# Tuning a helical minibinder for a YbaB/EbfC protein

The starting design was a 65-residue minibinder whose two helices lay against a YbaB/EbfC family nucleoid-associated protein from Actinomycetes. All structures and binding effects here were computed, not measured.

Target: MATFETPFDLDRMLSESEQALRRLNEATAELESVVGEGQAADGTIRASVDQGGRLREITLDPRAMRNDSQTLGELVTAAVQVAQDDAAQQVQALLTSTLGDDIGNPLDLSTMQAQFQAAEDAFSRALAGHSDNLDRLGRDR

Starting binder: SSIIFIIILNLISKEAKKIAELFEKLAEDGKESDKLFKRVKKVFKEIFSFFSRVKKKILKSIKNS

A model of the two together, with the target as the first chain:
């Protein structure tokens, strides 16, 4: 039968939630390790950034110093922008492959705050109800 | 700097809501057992710990930017 109204349904949903949380934890670790890389001037200028696009390192080959200062600045800027695009592409791939496709509007901070508050409130109510049940059972003993 | 971690917090919050509402419904119906209650409590503890860790990473990322 397709309809089960038993504790097994809760166990199955808890197991699915545990699996989803493991996937999210793994994605968090992988996202922290993203490094975007970019280059300019035939690889004589290289840049790296983190997953948020924050600059990590710029590397200049001595041949890069043959450029005048304005050209060098433009080339470094280009290398950084390529690195930022690379990091963004890696992040997008991780989100697509790891977190699935049923996200909705994940950047809605007010909805996120309301959802977590509702979960805390619902858990508190369930905890109180369980305690009342235990008290009634203990009195019968 | 970490829009990505905000997305993860949103997903954690959705999972927390699903579990809390299911447990509350079963508690209202009187179908909960002490074993299931302990398992749900453990899962919520893990959710709160995970949420706290990701929130800390977001705050650290803002501070370093």
């Amino acid at each position: 039968m397709a309809t089960f109204e038993t504790p097994f349904d809760l166990d199955r949903m808890l197991s699915e939630s545990e699996q989803a949380l493991r996937r999210l934890n793994e994605a968090t670790a992988e996202l922290e390790s993203v490094v975007g890389e970019g280059q300019a001037a035939d690889g004589t200028i290289r840049a790296s950034v983190d997953q948020g696009g924050r600059l990590r390192e710029i590397t200049l080959d001595p041949r890069a110093m043959r450029n005048d200062s304005q050209t060098l600045g433009e080339l470094v800027t280009a290398a950084v922008q390529v690195a930022q695009d690379d990091a963004a592409q890696q992040v997008q791939a991780l989100l697509t492959s790891t977190l699935g496709d049923d996200i909705g509007n994940p950047l809605d901070l007010s909805t996120m705050q309301a959802q977590f508050q509702a979960a805390e409130d619902a858990f508190s109510r369930a905890l109180a109800g369980h305690s009342d049940n235990l008290d009634r059972l203990g009195r019968d003993r | 700097s970490s829009i990505i971690f905000i997305i993860i917090l949103n997903l954690i919050s959705k999972e927390a809501k699903k579990i809390a509402e299911l447990f509350e419904k079963l508690a209202e119906d009187g179908k909960e057992s002490d074993k299931l209650f302990k398992r749900v409590k453990k899962v919520f503890k893990e959710i709160f710990s995970f949420f706290s860790r990701v929130k800390k990473k977001i705050l650290k990322s803002i501070k370093n930017s």

Both binder helices bridged two largely hydrophobic stretches of the target, roughly L10 to E32 and P106 to H130, with polar contacts alongside. Each new design added swaps to the baseline, the best design up to that point.

## Design 1: I6→K + F23→M + L26→Y

On the binder's first helix, I6 touched target L109, F23 met target A126, and L26 met target L10. Together the swaps gave a predicted gain and became the baseline. K6 lay against target M112, M23 reached target F123 as well as A126, and Y26 kept its predecessor's contact. Flexible methionine may have fitted better, though no swap was tested alone.

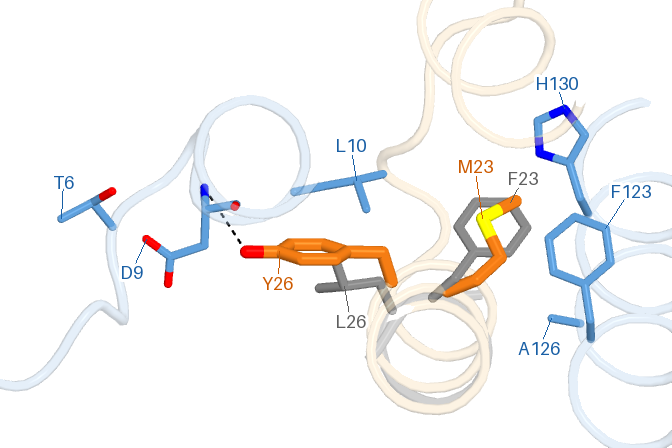
F23→M and L26→Y near target L10, F123, A126 and H130, with old side chains gray, new ones orange and target residues blue. In every panel, a dashed line is a polar contact in that particular model; the discussion ignores those that don't recur across predictions.

## Design 2: E24→V + E32→T

Binder E24, on the first helix, formed a salt bridge with target R125, while E32 in the binder's loop hydrogen-bonded to target H130. Replacing both was predicted to be harmless, and the baseline stayed. V24 rested on target A122 and A126, perhaps offsetting the lost polar bonds, while T32 made little contact.

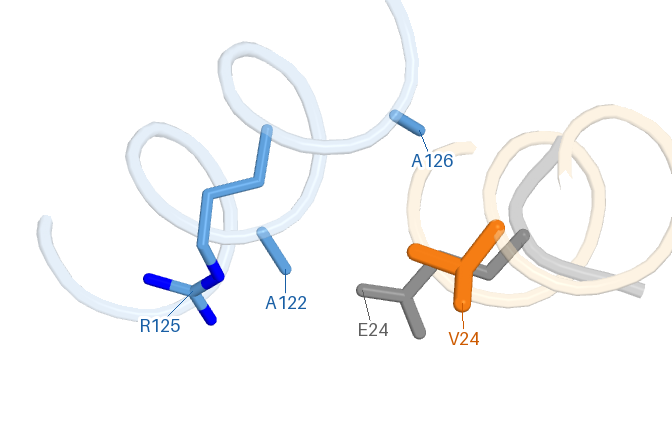
E24→V beside target A122, R125 and A126.

## Design 3: A20→I + F37→L + F50→Y

Binder A20 faced target A122 and F123. On the second helix, F37 met target L127 and H130, and F50 met target L24 and N25. The predicted loss was large. No reliable pose emerged to explain it, though isoleucine may have overfilled alanine's space.

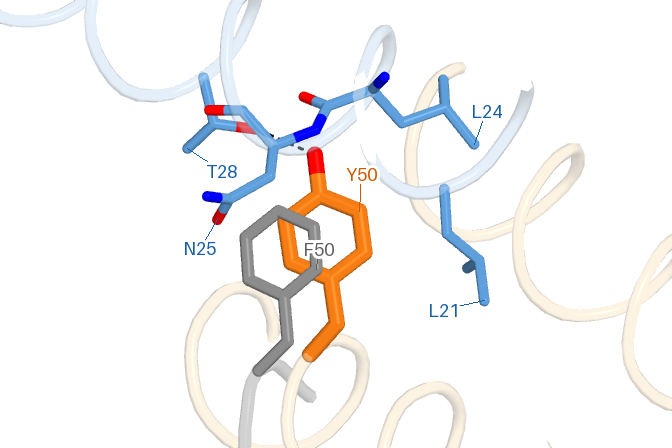
F50→Y among target L21, L24, N25 and T28.

## Design 4: F51→Y

F51, on the binder's second helix, leaned on target Q113 and F116. Adding a hydroxyl left predicted binding about level, and the swap was not kept. Tyrosine still met target F116, suggesting that either ring could serve.

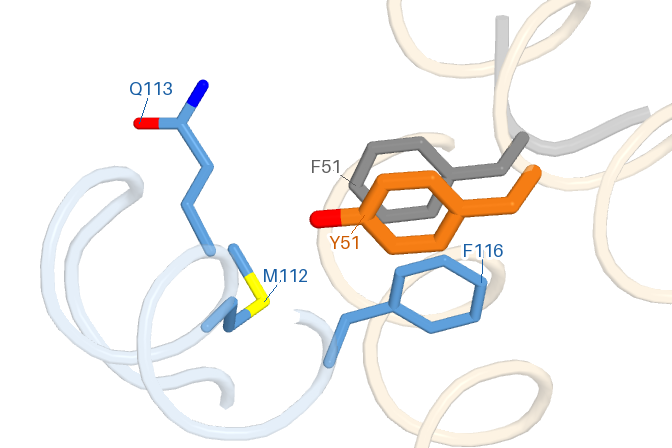
F51→Y beside target M112, Q113 and F116.

## Design 5: I58→V

Late in the second helix, binder I58 only grazed target L109. Shortening it was predicted to be harmless, leaving the baseline unchanged. Valine found no consistent partner, but there was probably little to lose.

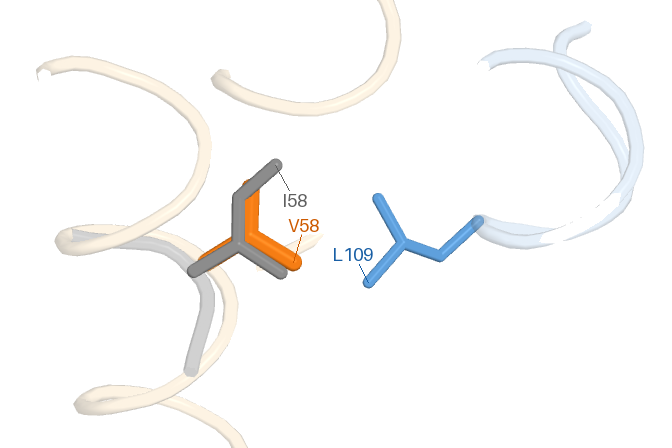
I58→V near target L109.

## Design 6: N10→Q

Binder N10, on the first helix, sat against target M112. This swap was expected to enhance affinity and was carried forward. Glutamine kept that contact, touched target L107 and hydrogen-bonded to its backbone. The extra methylene plausibly gave the amide the reach it needed.

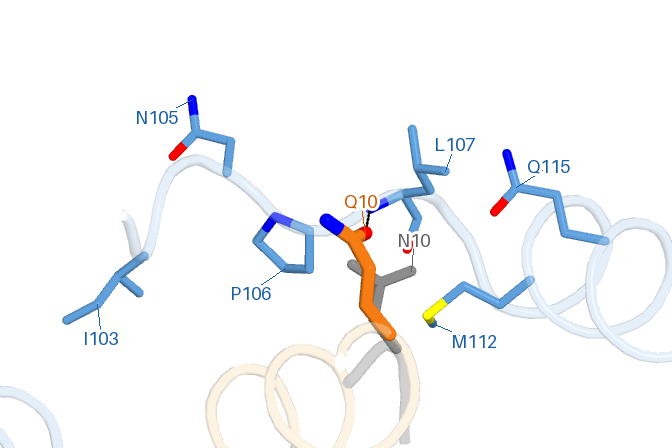
N10→Q with target P106, L107 and M112.

## Design 7: F51→M

Methionine replaced the binder ring that lay against target Q113 and F116. It was predicted to impair binding severely, and the binder could not be placed with confidence. Since tyrosine had been tolerated, the position probably needed a broad aromatic face.

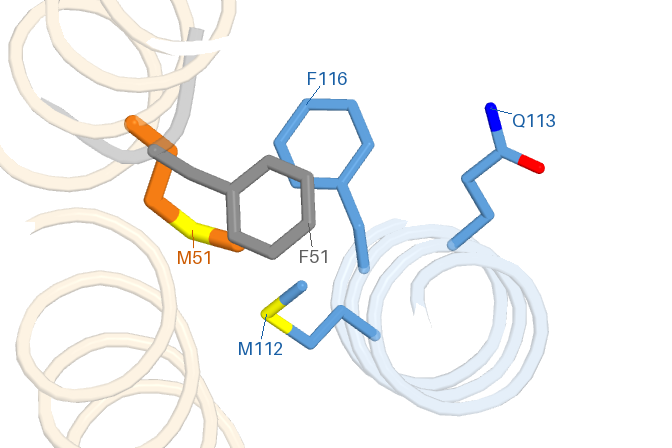
F51→M beside target M112, Q113 and F116.

## Design 8: I19→L + V43→F + I47→F

Binder I19 touched target S17 and F123. On the second helix, V43 met target L14 and E18, and I47 spanned target L21 and F116. The combination was predicted to be harmful. Both rings kept the old partners, and F43 added target S17 and L21, but L19 only brushed target S17, which lost its hydrogen bond to binder E15. The added bulk may have disturbed the neighboring helix.

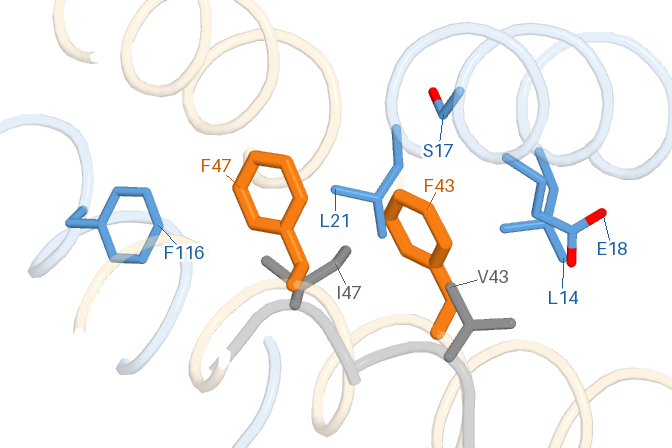
V43→F and I47→F with target L14, S17, E18, L21 and F116.

## Design 9: F5→L + L22→T

On the binder's first helix, F5 touched target L31, and L22 nestled among target L10, M13 and L14. A predicted loss followed. L5 had no stable contact, and T22 no longer reached target L14. Small, polar threonine seemed a poor match for that oily patch, although either swap could have been responsible.

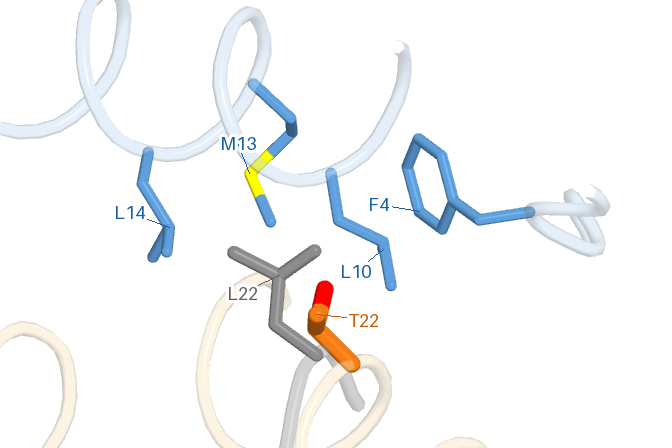
L22→T among target F4, L10, M13 and L14.

## Design 10: I7→L

Early in the first helix, binder I7 met target loop residues I103 and P106. The swap was predicted to be neutral and was set aside. Leucine exchanged target I103 for L99, apparently an even hydrophobic trade.

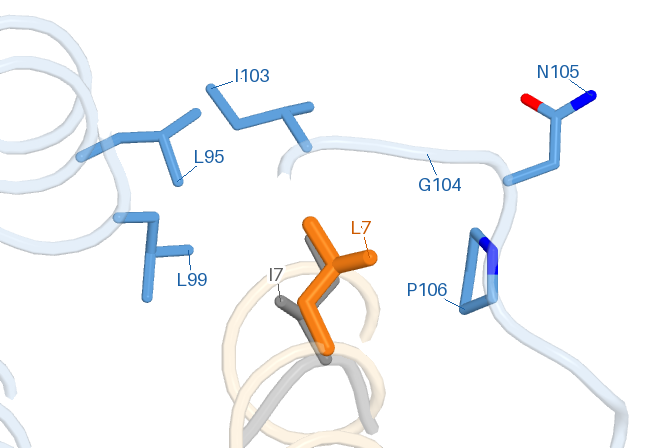
I7→L near target L99, I103 and P106.

## Design 11: E15→D

Midway along the first helix, binder E15 hydrogen-bonded to target S17 and lay against target A20 and L21. Aspartate was expected to reduce affinity sharply. No dependable pose resulted, but with the charge unchanged, shorter reach or aspartate's weaker helix preference was a plausible cause.

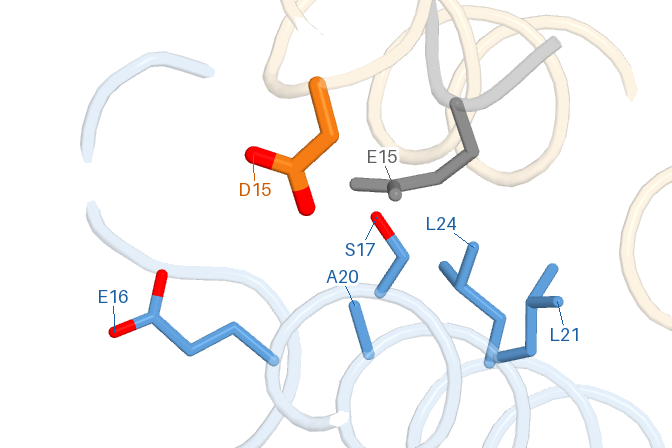
E15→D, overlaid on the earlier pose, near target S17, A20 and L21.

## Design 12: V40→I

Binder V40, on the second helix, sat between target L14 and F123. Isoleucine was predicted to improve binding and joined the baseline. It kept both partners, so its extra carbon probably filled the same hydrophobic space more snugly.

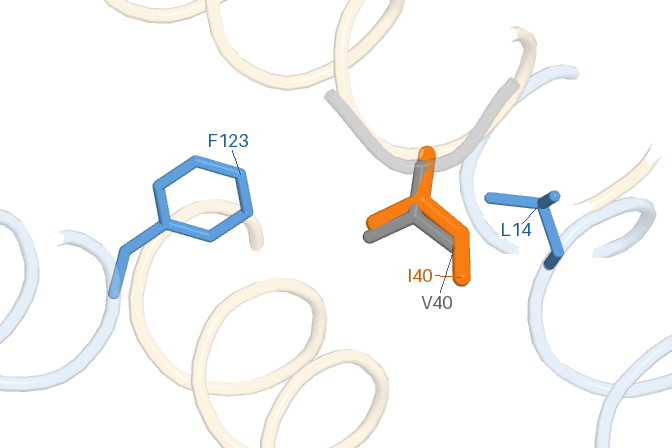
V40→I with target L14 and F123.

## Design 13: S1→Y + E15→V + A20→W

At the binder's tip, S1 skimmed target G52. Binder E15 bonded to target S17, and binder A20 faced target A122 and F123. These swaps brought a large predicted loss, with no trustworthy pose. Valine could not supply the hydrogen bond and tryptophan may have been too big, but their effects could not be separated.

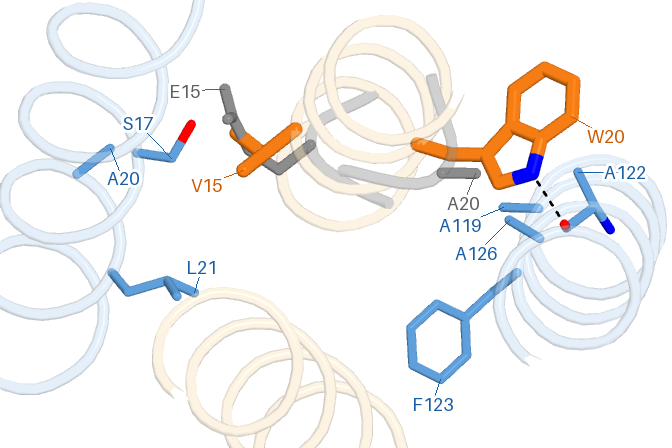
A20→W and E15→V near target S17, L21, A122 and F123.

## Design 14: R39→H + F50→I

On the second helix, binder R39 formed salt bridges with target D11 and E18 and a hydrogen bond with target S15. Binder F50 covered target L24, N25 and T28. The pair was predicted to impair binding. H39 hydrogen-bonded to target E18 but made neither salt bridge, and I50 retained only target N25. Either loss could have mattered.

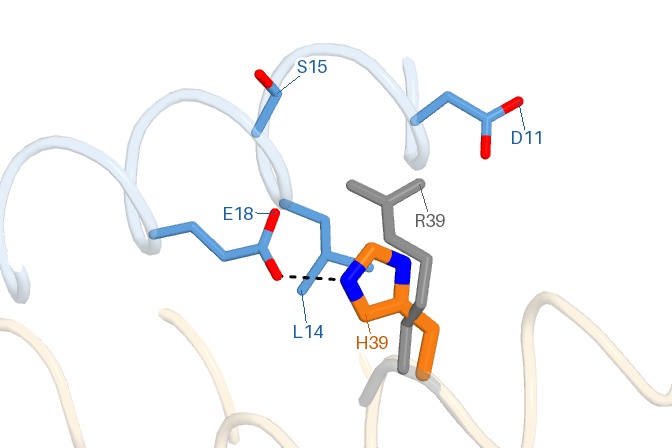
R39→H facing target D11, L14, S15 and E18.

## Design 15: Y26→H + R39→Y

Binder Y26 rested on target H130, while R39 paired with target D11 and E18. Changing both was predicted to be very harmful. No clear pose emerged, though the missing positive charge beside two acids was a reasonable suspect.

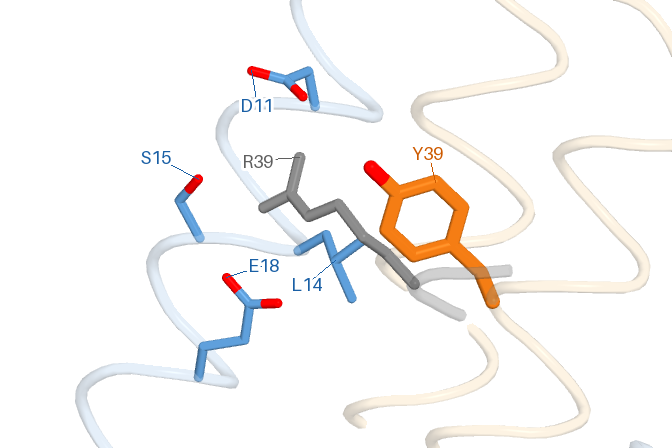
R39→Y, overlaid on the earlier pose, near target D11, L14, S15 and E18.

## Design 16: F5→L

Binder F5 now touched target L31 and Q51. Alone, this swap was predicted to be harmless, and the baseline stood. Leucine still reached target L31. That pointed to L22→T as the likelier problem in design 9, although the baseline had since changed.

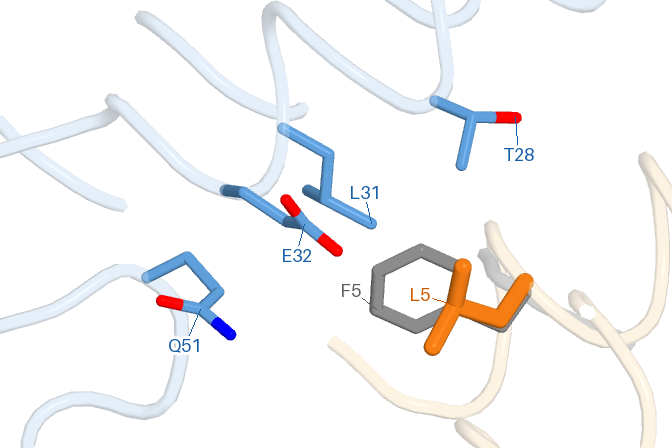
F5→L near target T28, L31, E32 and Q51.

## Design 17: I4→A + F50→L

Near the binder's start, I4 met target L31, V91 and L95, while F50 covered target L24, N25 and T28. The smaller pair was predicted to be helpful and was kept. A4 gave up target V91, whereas L50 held all its partners, unlike the earlier isoleucine. Binder I8 also reached target A27, hinting that less bulk let the helices settle differently.

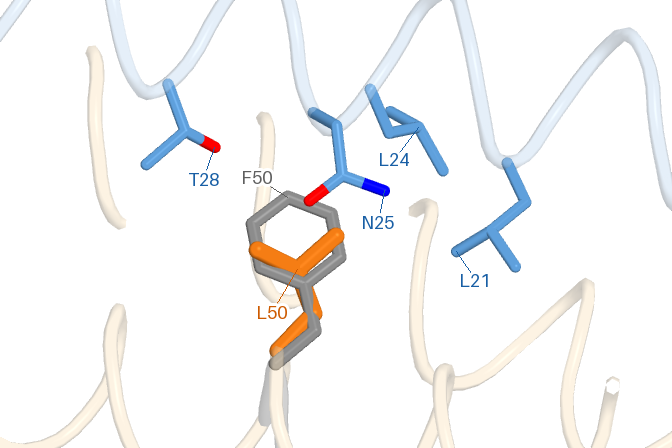
F50→L among target L21, L24, N25 and T28.

## Design 18: L11→S + S13→I

On the first helix, binder L11 touched target L24 and L99, while S13 scarcely reached target M112 and F116. The result was a predicted gain, and both swaps stayed. S11 kept only target L24, but I13 settled against target M112, Q115 and F116. That new hydrophobic packing may have outweighed what serine gave up.

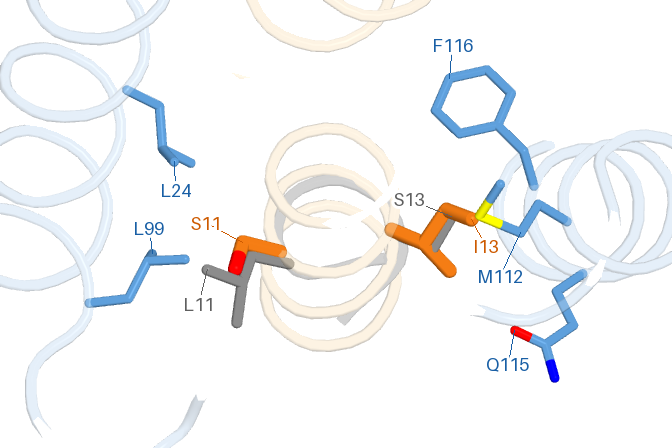
S13→I and L11→S with target L24, L99, M112, Q115 and F116.

## The best design

Design 18 came out best, with a confidently modelled interface and a large predicted gain over the start. It carried I4→A + I6→K + N10→Q + L11→S + S13→I + F23→M + L26→Y + V40→I + F50→L.

Final binder: SSIAFKIILQSIIKEAKKIAELMEKYAEDGKESDKLFKRIKKVFKEIFSLFSRVKKKILKSIKNS

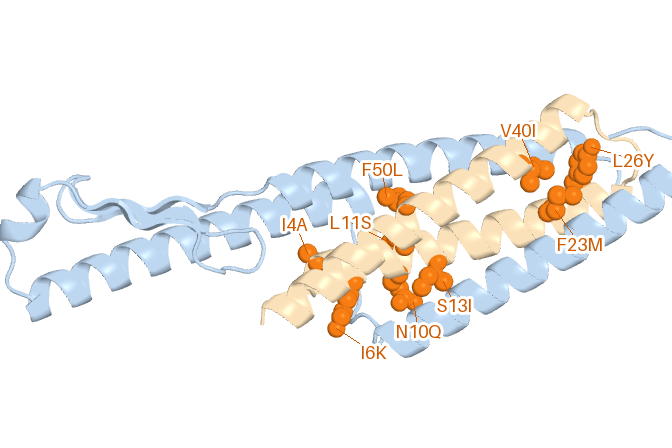
The final complex, with the target pale blue, the binder pale orange and side chains changed from the start as orange spheres.

## What this target wants

The predictions favored a closely fitted hydrophobic face on the binder: isoleucine at 40 between target L14 and F123, an aromatic ring at 51 against target F116, and probably leucine at 22. Binder I13, M23 and L50 also suited that face, though each arrived with other swaps.

They also favored long polar side chains: glutamine at 10 near target M112 (its backbone bond was absent from the final model), glutamate at 15 for target S17, and arginine at 39 for target D11 and E18.

The clearest things to avoid in the binder were shortening E15 and removing the ring at 51. Combined swaps also argued, less directly, against enlarging binder A20, putting rings at both 43 and 47, and giving up the positive charge at 39.